# Mutations in a helical minibinder against a phosphotyrosine protein phosphatase I domain-containing protein

The target, a phosphotyrosine protein phosphatase I domain-containing protein, is represented by this sequence: MKRSFKGSDSLVPNNILINDIYKNAINTHNGANMTAKAKVLFICQHNSGRSQIAEAYLRKLYGDHFEIESAGFEPAEEINPLVVKVMKEDDIDLTDKNPRSVFELFKSGKLYDHVITVCHDSESRCPIFPGITKRWHWPFPDPSVAEGNESEKLEAVRKIRDMIKTWLVDPPEGTINFQSLMKS

The starting design is a minibinder of 65 residues: SARLLEEFINQVIEWVRDRNPDATEQLDEMRDLRRQLRRGGSVEELFDALYDVFMRYRRWKRARQ

Backbone model:
């Protein structure tokens, strides 16, 4: 009853053995074989803002070392237009990106080494892929609820973008650190 | 596998309940799918059914906005 629960790889002794398997794969990747990239998934509610920003910046920074995707549990029809604008300020073009469903990824059988939820803490946890994966939570404000005139909304979304960029390069202690994972 | 789908159904039920506890019909349907899975139902068929229930939940939610 206790050891077969969802998303619990970090809480039980079995997670230590599984983490050793991941570390061996990462070490092989860093040492000589560049064909086995660690797989990273960012999840938010709509996959129209926060998870798209995180995917794009991680790909820009470390795309040679990770396979990176994002998805939403309730995917929007399109990327948030304000997100598209602020990402263009950093020369990242999201106009051809479309929100993707977590259901579609699960149905396809894809597995990930790291799953990061980027929903705000006041919401319930987003559903995540079950299995042998490490789960992380990065609580960022939702850009879709920004208020004010267009300039004020854009500034709010820009601040959220910058928070995500900061965490990708210099995260708080106790969460995933991609620079360290890349070098190990 | 049936274990992975059960974990996913549990997470979907929790997500819906926490956001829209009044979605009682859809929650009951999801709980029934979980019961069918525990009794050995087809993983593929029950996953498709879960998706259909979730899409009906989304339409129900939009109609109330």
């Amino acid at each position: 009853m206790k050891r077969s629960f969802k998303g619990s790889d970090s809480l039980v002794p079995n997670n230590i053995l599984i983490n050793d398997i991941y570390k061996n794969a990462i070490n092989t990747h860093n040492g000589a074989n560049m064909t086995a990239k660690a797989k990273v998934l960012f999840i938010c509610q709509h996959n129209s803002g926060r998870s798209q920003i995180a995917e794009a910046y991680l790909r820009k920074l470390y795309g040679d070392h990770f396979e990176i995707e994002s998805a939403g549990f309730e995917p929007a029809e399109e990327i948030n237009p304000l997100v598209v604008k602020v990402m263009k300020e950093d020369d990242i073009d999201l106009t051809d990106k479309n929100p993707r469903s977590v259901f579609e990824l699960f149905k396809s059988g894809k597995l990930y080494d790291h799953v990061i939820t980027v929903c705000h803490d006041s919401e319930s946890r987003c559903p995540i892929f079950p299995g042998i994966t490490k789960r992380w939570h990065w609580p960022f404000p939702d850009p879709s609820v920004a208020e004010g005139n267009e300039s004020e909304k854009l500034e709010a979304v820009r601040k959220i973008r910058d928070m995500i960029k900061t965490w990708l390069v210099d995260p708080p202690e106790g969460t995933i650190n991609f620079q360290s994972l890349m070098k190990s | 596998s049936a274990r992975l789908l059960e974990e996913f159904i549990n997470q979907v039920i929790e997500w819906v309940r926490d956001r829209n506890p009044d979605a009682t019909e859809q929650l009951d349907e999801m709980r029934d799918l979980r019961r069918q899975l525990r009794r050995g139902g087809s993983v593929e068929e029950l996953f498709d059914a879960l998706y259909d229930v979730f899409m009906r939940y989304r339409r129900w939610k939009r109609a109330r906005q």

The site comprises a target helix bearing Val102, Phe103, Phe106 and Lys107, together with loops that include Gln45, Phe73 to Pro75, and Ser124 to Gly131. The binder meets it with helices 1 and 3. All structures and binding effects described here come from computation, not measurement. Each round mutates the working design, meaning the best so far, and is judged against it.

## Round 1: Leucine in place of Asp48, phenylalanine in place of Tyr57

In binder helix 3, Asp48 forms a salt bridge with target Lys107, while Tyr57 only grazes target Glu74. Following both mutations, predicted binding is reduced, and neither is kept. The variant cannot be placed reliably on the target. Losing the salt bridge is a plausible cause, although the two effects are not separated.

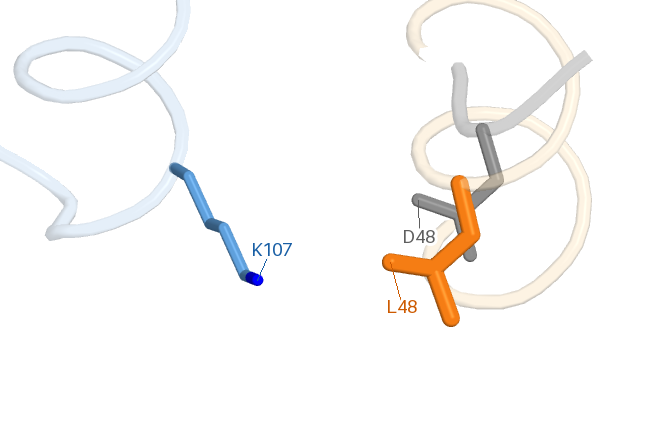
Leucine (orange) in place of Asp48 (gray), with target Lys107 (blue). The close-ups each come from a single predicted structure, whose polar contacts are dashed; the discussion ignores those that don't recur across predictions.

## Round 2: Lysine in place of Arg3

Arg3, in binder helix 1, has no lasting contact with the target. Taken on its own, lysine appears binding-neutral in the prediction and is not adopted. It also finds no steady partner, as might be expected of a conservative exchange outside the interface, though binder Glu7 stops resting against target Pro130.

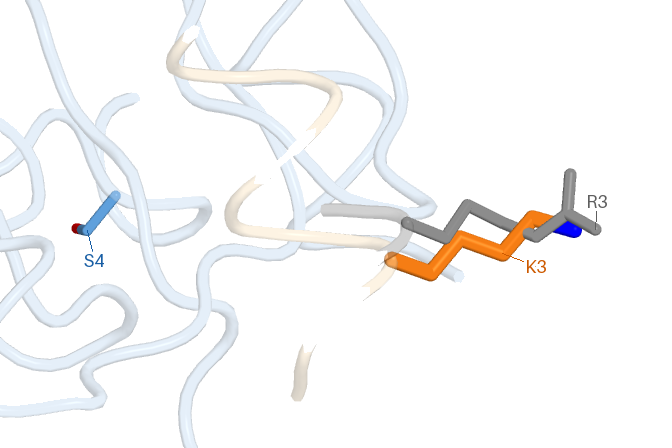
Lysine in place of Arg3, with target Ser4.

## Round 3: Alanine in place of Lys61

Lys61, late in binder helix 3, forms a salt bridge with target Glu74. Assuming the binder acquires alanine, the complex is predicted to be less stable, so lysine stays. No dependable bound structure emerges, but alanine lacks both the reach and the charge for that pairing.

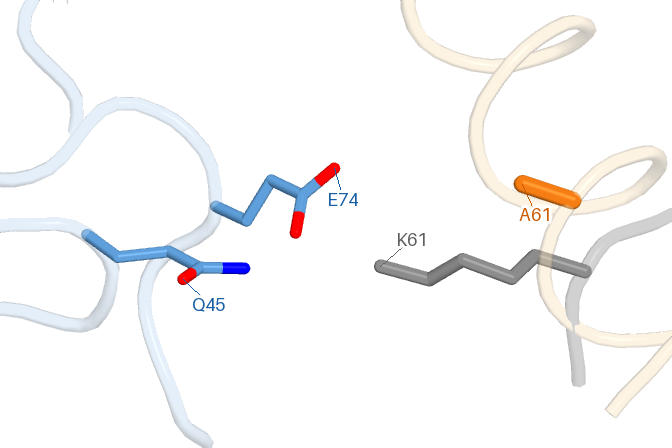
Alanine in place of Lys61, with target Gln45 and Glu74.

## Round 4: Leucine in place of Val12, tyrosine in place of Arg58

Val12, in binder helix 1, touches target Phe73. Arg58, in helix 3, lies against target Glu74 and hydrogen-bonds to the backbone of target Pro75. Computationally, the double mutant binds less favorably than the working design and is set aside. Its placement is uncertain, and either crowding by leucine or the lost positive charge could be responsible.

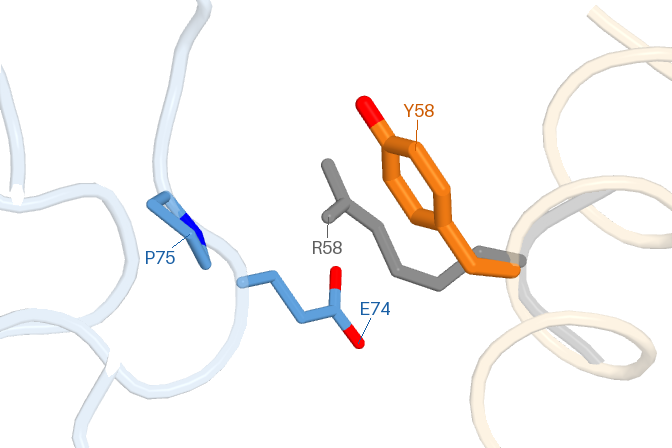
Tyrosine in place of Arg58, overlaid on the earlier pose, with target Glu74 and Pro75.

## Round 5: Tryptophan in place of Phe47

Phe47, in binder helix 3, sits against target Phe103, Phe106 and Lys107. If tryptophan is introduced, binding is expected to weaken, so phenylalanine remains. The bound arrangement is unresolved; the larger ring may fit poorly against the target helix.

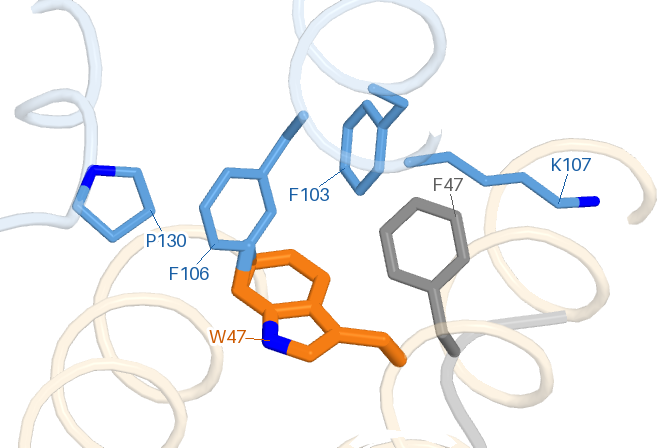
Tryptophan in place of Phe47, with target Phe103, Phe106, Lys107 and Pro130.

## Round 6: Valine in place of Phe8

Phe8, in binder helix 1, nestles among target Val102, Phe103, Phe106 and Pro127. Following mutation to valine, computed binding is reduced, and the working design stands. No trustworthy pose results, but a short, branched side chain probably leaves much of this hydrophobic patch uncovered.

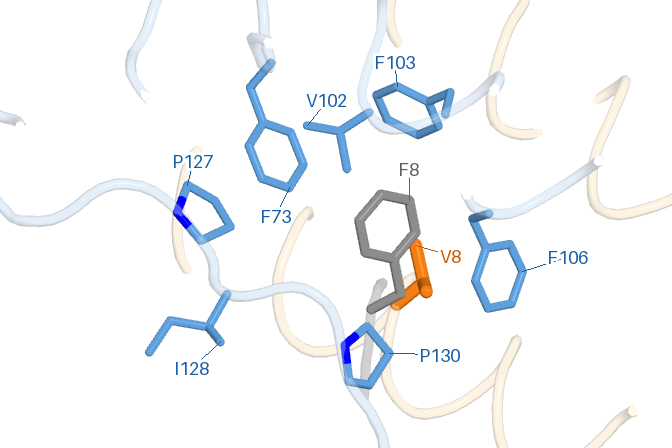
Valine in place of Phe8, with target Phe73, Val102, Phe103, Phe106, Pro127, Ile128 and Pro130.

## Round 7: Leucine in place of Phe8

Leucine now replaces binder Phe8 at the same hydrophobic patch. Taken on its own, it appears to disfavor modelled binding and is dropped. The pose is again uncertain. Since leucine is larger than valine and still nonpolar, the result suggests that the patch needs the size or flat face of an aromatic ring.

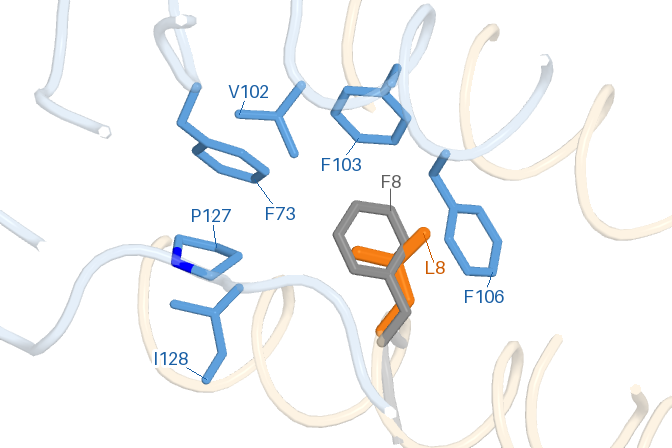
Leucine in place of Phe8, overlaid on the earlier pose, with target Phe73, Val102, Phe103, Phe106, Pro127 and Ile128.

## Round 8: Tryptophan in place of Asp48

Binder Asp48, the partner of target Lys107, is this time mutated alone. With tryptophan there, the complex is expected to be less stable, so aspartate stays. Although the variant has no reliable placement, both replacements tried here remove the negative charge, which points to a useful salt bridge.

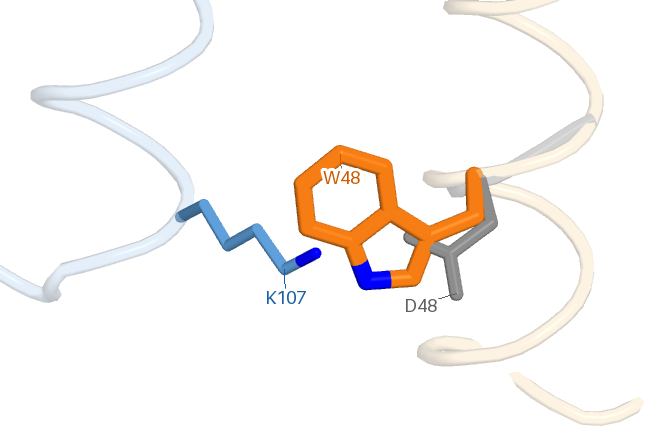
Tryptophan in place of Asp48, overlaid on the earlier pose, with target Lys107.

## Round 9: Glutamine in place of Glu14

Glu14, in binder helix 1, makes no persistent target contact. Computationally, the binder carrying glutamine binds far more favorably, and it becomes the working design.

Gln14 rests against target Arg125. Binder Asp18 gains a salt bridge to that arginine and a backbone hydrogen bond with target Ser124. Binder Leu5 reaches target Phe106, while binder Val12 leaves target Phe73. Removing an acid near arginine is not an obvious electrostatic gain, so the benefit may come from how helix 1 settles along the site.

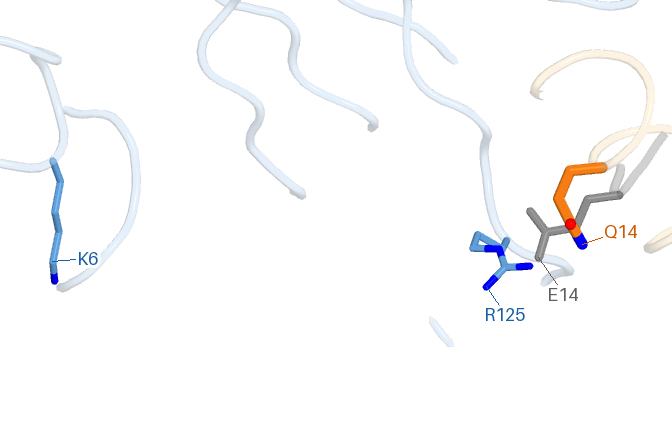
Glutamine in place of Glu14, with target Lys6 and Arg125.

## Round 10: Phenylalanine in place of Arg58

Binder Arg58 now forms a salt bridge with target Glu74, alongside its hydrogen bond to the target's Pro75 backbone. If phenylalanine is introduced, binding is predicted to weaken greatly, and arginine is retained. No convincing complex emerges. Like tyrosine earlier, phenylalanine cannot supply the positive charge that this loop seems to favor.

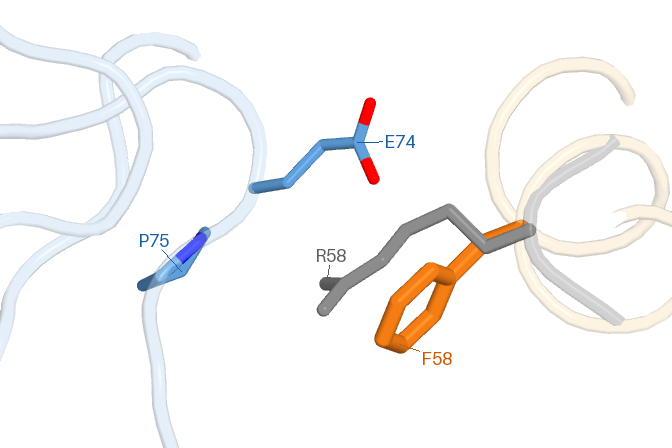
Phenylalanine in place of Arg58, overlaid on the earlier pose, with target Glu74 and Pro75.

## Round 11: Tyrosine in place of Trp15, arginine in place of Ala63

Trp15, in binder helix 1, contacts target Gln45, Phe73, Glu74 and Pro127 and hydrogen-bonds to Glu74. Ala63, in binder helix 3, has no steady partner. Following both mutations, predicted binding is enhanced, and both are carried forward.

Tyr15 preserves those contacts and adds a hydrogen bond to target Gln45, whereas Arg63 stays unengaged. Binder Gln11 loses its packing against target Pro127, and binder Asp18 its bond with target Ser124. The contacts make tyrosine the likelier contributor, but neither mutation is tested alone.

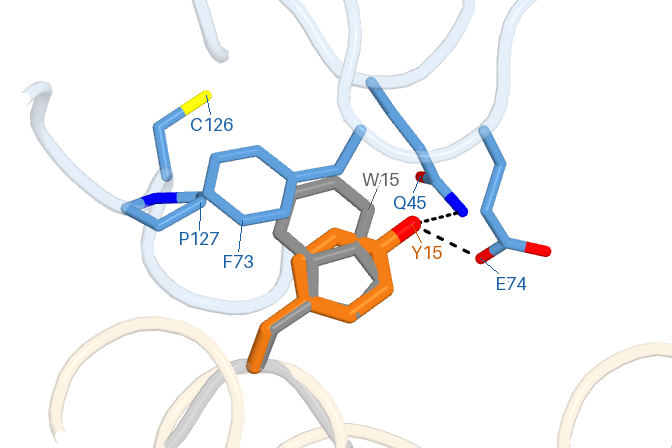
Tyrosine in place of Trp15, with target Gln45, Phe73, Glu74, Cys126 and Pro127.

## Round 12: Phenylalanine in place of Tyr15

This mutation removes the hydroxyl of binder Tyr15, which hydrogen-bonds to target Gln45 and Glu74. Taken on its own, it appears to disfavor predicted binding strongly, so tyrosine stays. The ring keeps its neighbors, but the hydrogen bonds vanish, probably explaining the loss. Elsewhere, binder Gln11 regains target Pro127 and binder Gln14 leaves target Arg125.

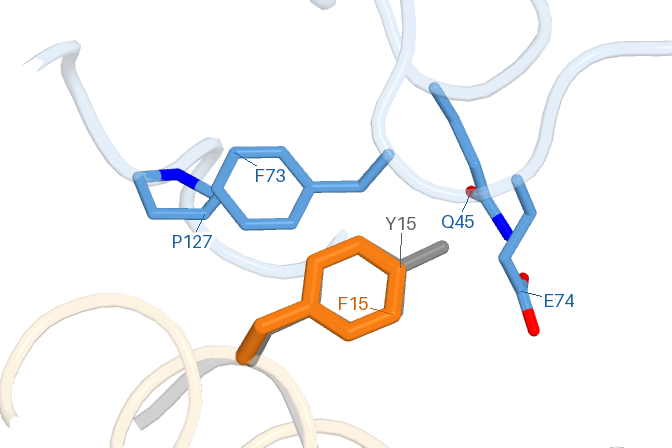
Phenylalanine in place of Tyr15, with target Gln45, Phe73, Glu74 and Pro127.

## Round 13: Isoleucine in place of Gln11

Gln11, in binder helix 1, touches target Ile128 and hydrogen-bonds to its backbone. Assuming the binder acquires isoleucine, the complex is predicted to be more stable, and the mutation joins the working design.

Ile11 fits against target Phe73, Ile128, Phe129 and Pro130, and this nonpolar packing plausibly outweighs the lost hydrogen bond. Binder Glu7 also gains a salt bridge with target Arg135. Packing lapses between binder Gln14 and target Arg125, and between binder Tyr15 and target Gln45.

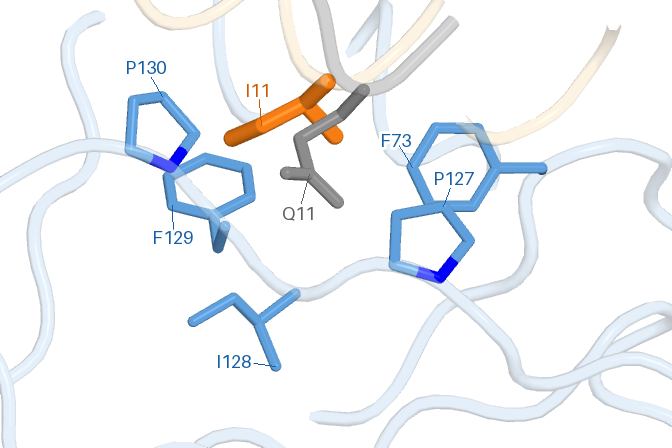
Isoleucine in place of Gln11, with target Phe73, Pro127, Ile128, Phe129 and Pro130.

## Round 14: Arginine in place of Tyr51

Tyr51, in binder helix 3, leans on target Phe103. Computationally, the arginine variant binds comparably to the working design, which is left unchanged. Arginine still contacts Phe103, perhaps enough to make up for bringing a positive charge near target Lys107.

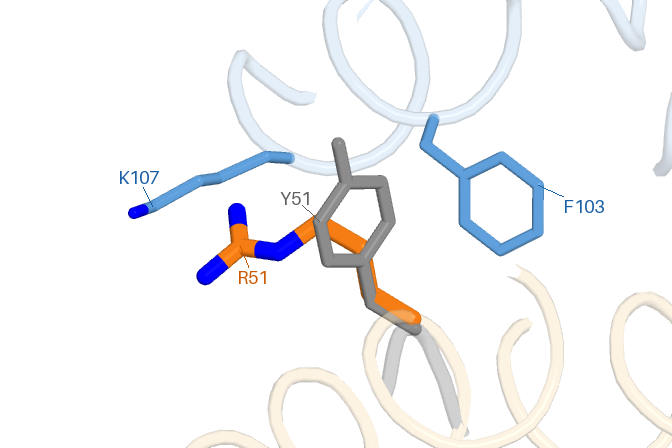
Arginine in place of Tyr51, with target Phe103 and Lys107.

## Round 15: Tryptophan in place of Glu7

Glu7, in binder helix 1, touches target Pro130, hydrogen-bonds to the target's Gly131 backbone and pairs with target Arg135. If tryptophan is introduced, binding is expected to weaken sharply, so glutamate remains.

Trp7 lies against target Phe129 instead, and the binder shifts. Its Gln14 reaches target Ser124, but its Phe8 leaves target Pro130 and its Ile11 leaves target Ile128 and Phe129. The bulky ring seems to cost both the polar anchor and neighboring packing.

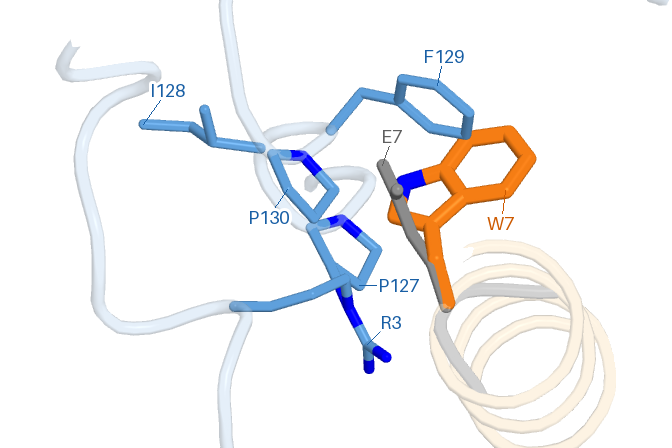
Tryptophan in place of Glu7, with the old binder overlaid on the new pose and target Arg3, Pro127, Ile128, Phe129 and Pro130.

## Round 16: Arginine in place of Phe8

Binder Phe8 now contacts target Val102, Phe103, Phe106 and Pro130. Following mutation to arginine, computed binding is greatly reduced, and the variant is discarded. Its position on the target is unclear, but burying a charge here is probably costly, and arginine, like valine and leucine, lacks the aromatic ring.

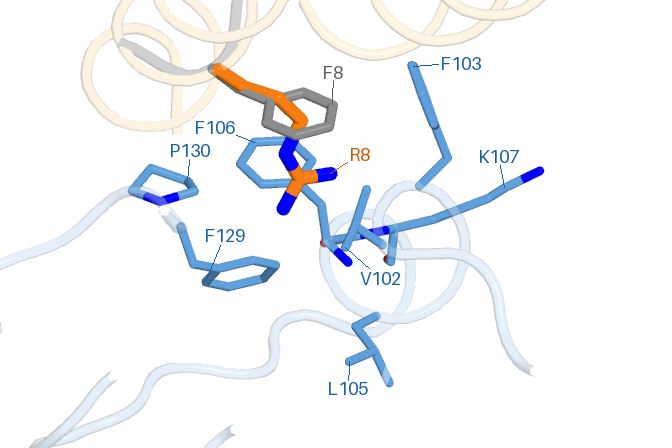
Arginine in place of Phe8, overlaid on the earlier pose, with target Val102, Phe103, Leu105, Phe106, Lys107, Phe129 and Pro130.

## Round 17: Tyrosine in place of Glu7

Tyrosine replaces the binder glutamate that engages target Pro130, Gly131 and Arg135. Taken on its own, it appears to disfavor modelled binding strongly and is not kept. Tyr7 hydrogen-bonds to target Arg135 but makes none of glutamate's other contacts. Binder Ile11 loses target Phe129, and binder Arg19 its bond to the target's Ser124 backbone. Both aromatic replacements suggest that this position needs a carboxylate.

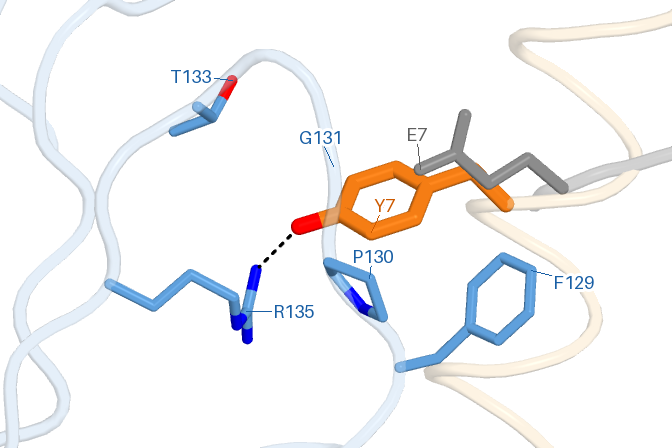
Tyrosine in place of Glu7, with target Phe129, Pro130, Gly131, Thr133 and Arg135.

## The resulting design and the target's preferences

The best design is that of round 13, predicted to bind far better than the start and with a confidently modelled interface. It carries glutamine in place of Glu14, tyrosine in place of Trp15, arginine in place of Ala63 and isoleucine in place of Gln11.

Its sequence is: SARLLEEFINIVIQYVRDRNPDATEQLDEMRDLRRQLRRGGSVEELFDALYDVFMRYRRWKRRRQ

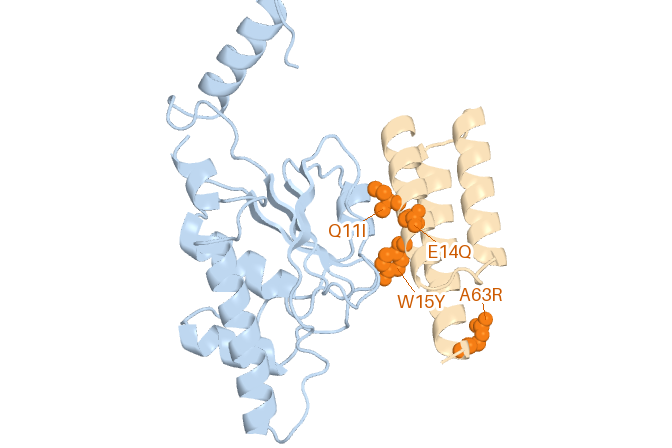
The final complex, with the target pale blue, the binder pale orange and side chains that differ from the start as orange spheres.

The predictions favor a nonpolar center, with binder Phe8 and Phe47 against target Phe103 and Phe106, and binder Ile11 against target Phe73 and Ile128 to Pro130. Binder Leu4, Leu5, Val12, Leu50 and Phe54 extend this surface, though none is varied alone, and position 51 accepts tyrosine or arginine.

Around that center, they favor matched polar groups on the binder: acids at 7 and 48 for target Arg135 and Lys107, bases at 58 and 61 for target Glu74, and a tyrosine at 15 whose hydroxyl reaches target Gln45 and Glu74. Glutamine is much preferred to glutamate at binder position 14, although no lasting contact explains why. The predictions argue against trading the salt bridges for nonpolar or aromatic residues, removing the Tyr15 hydroxyl, shrinking or charging Phe8, and enlarging Phe47 to tryptophan.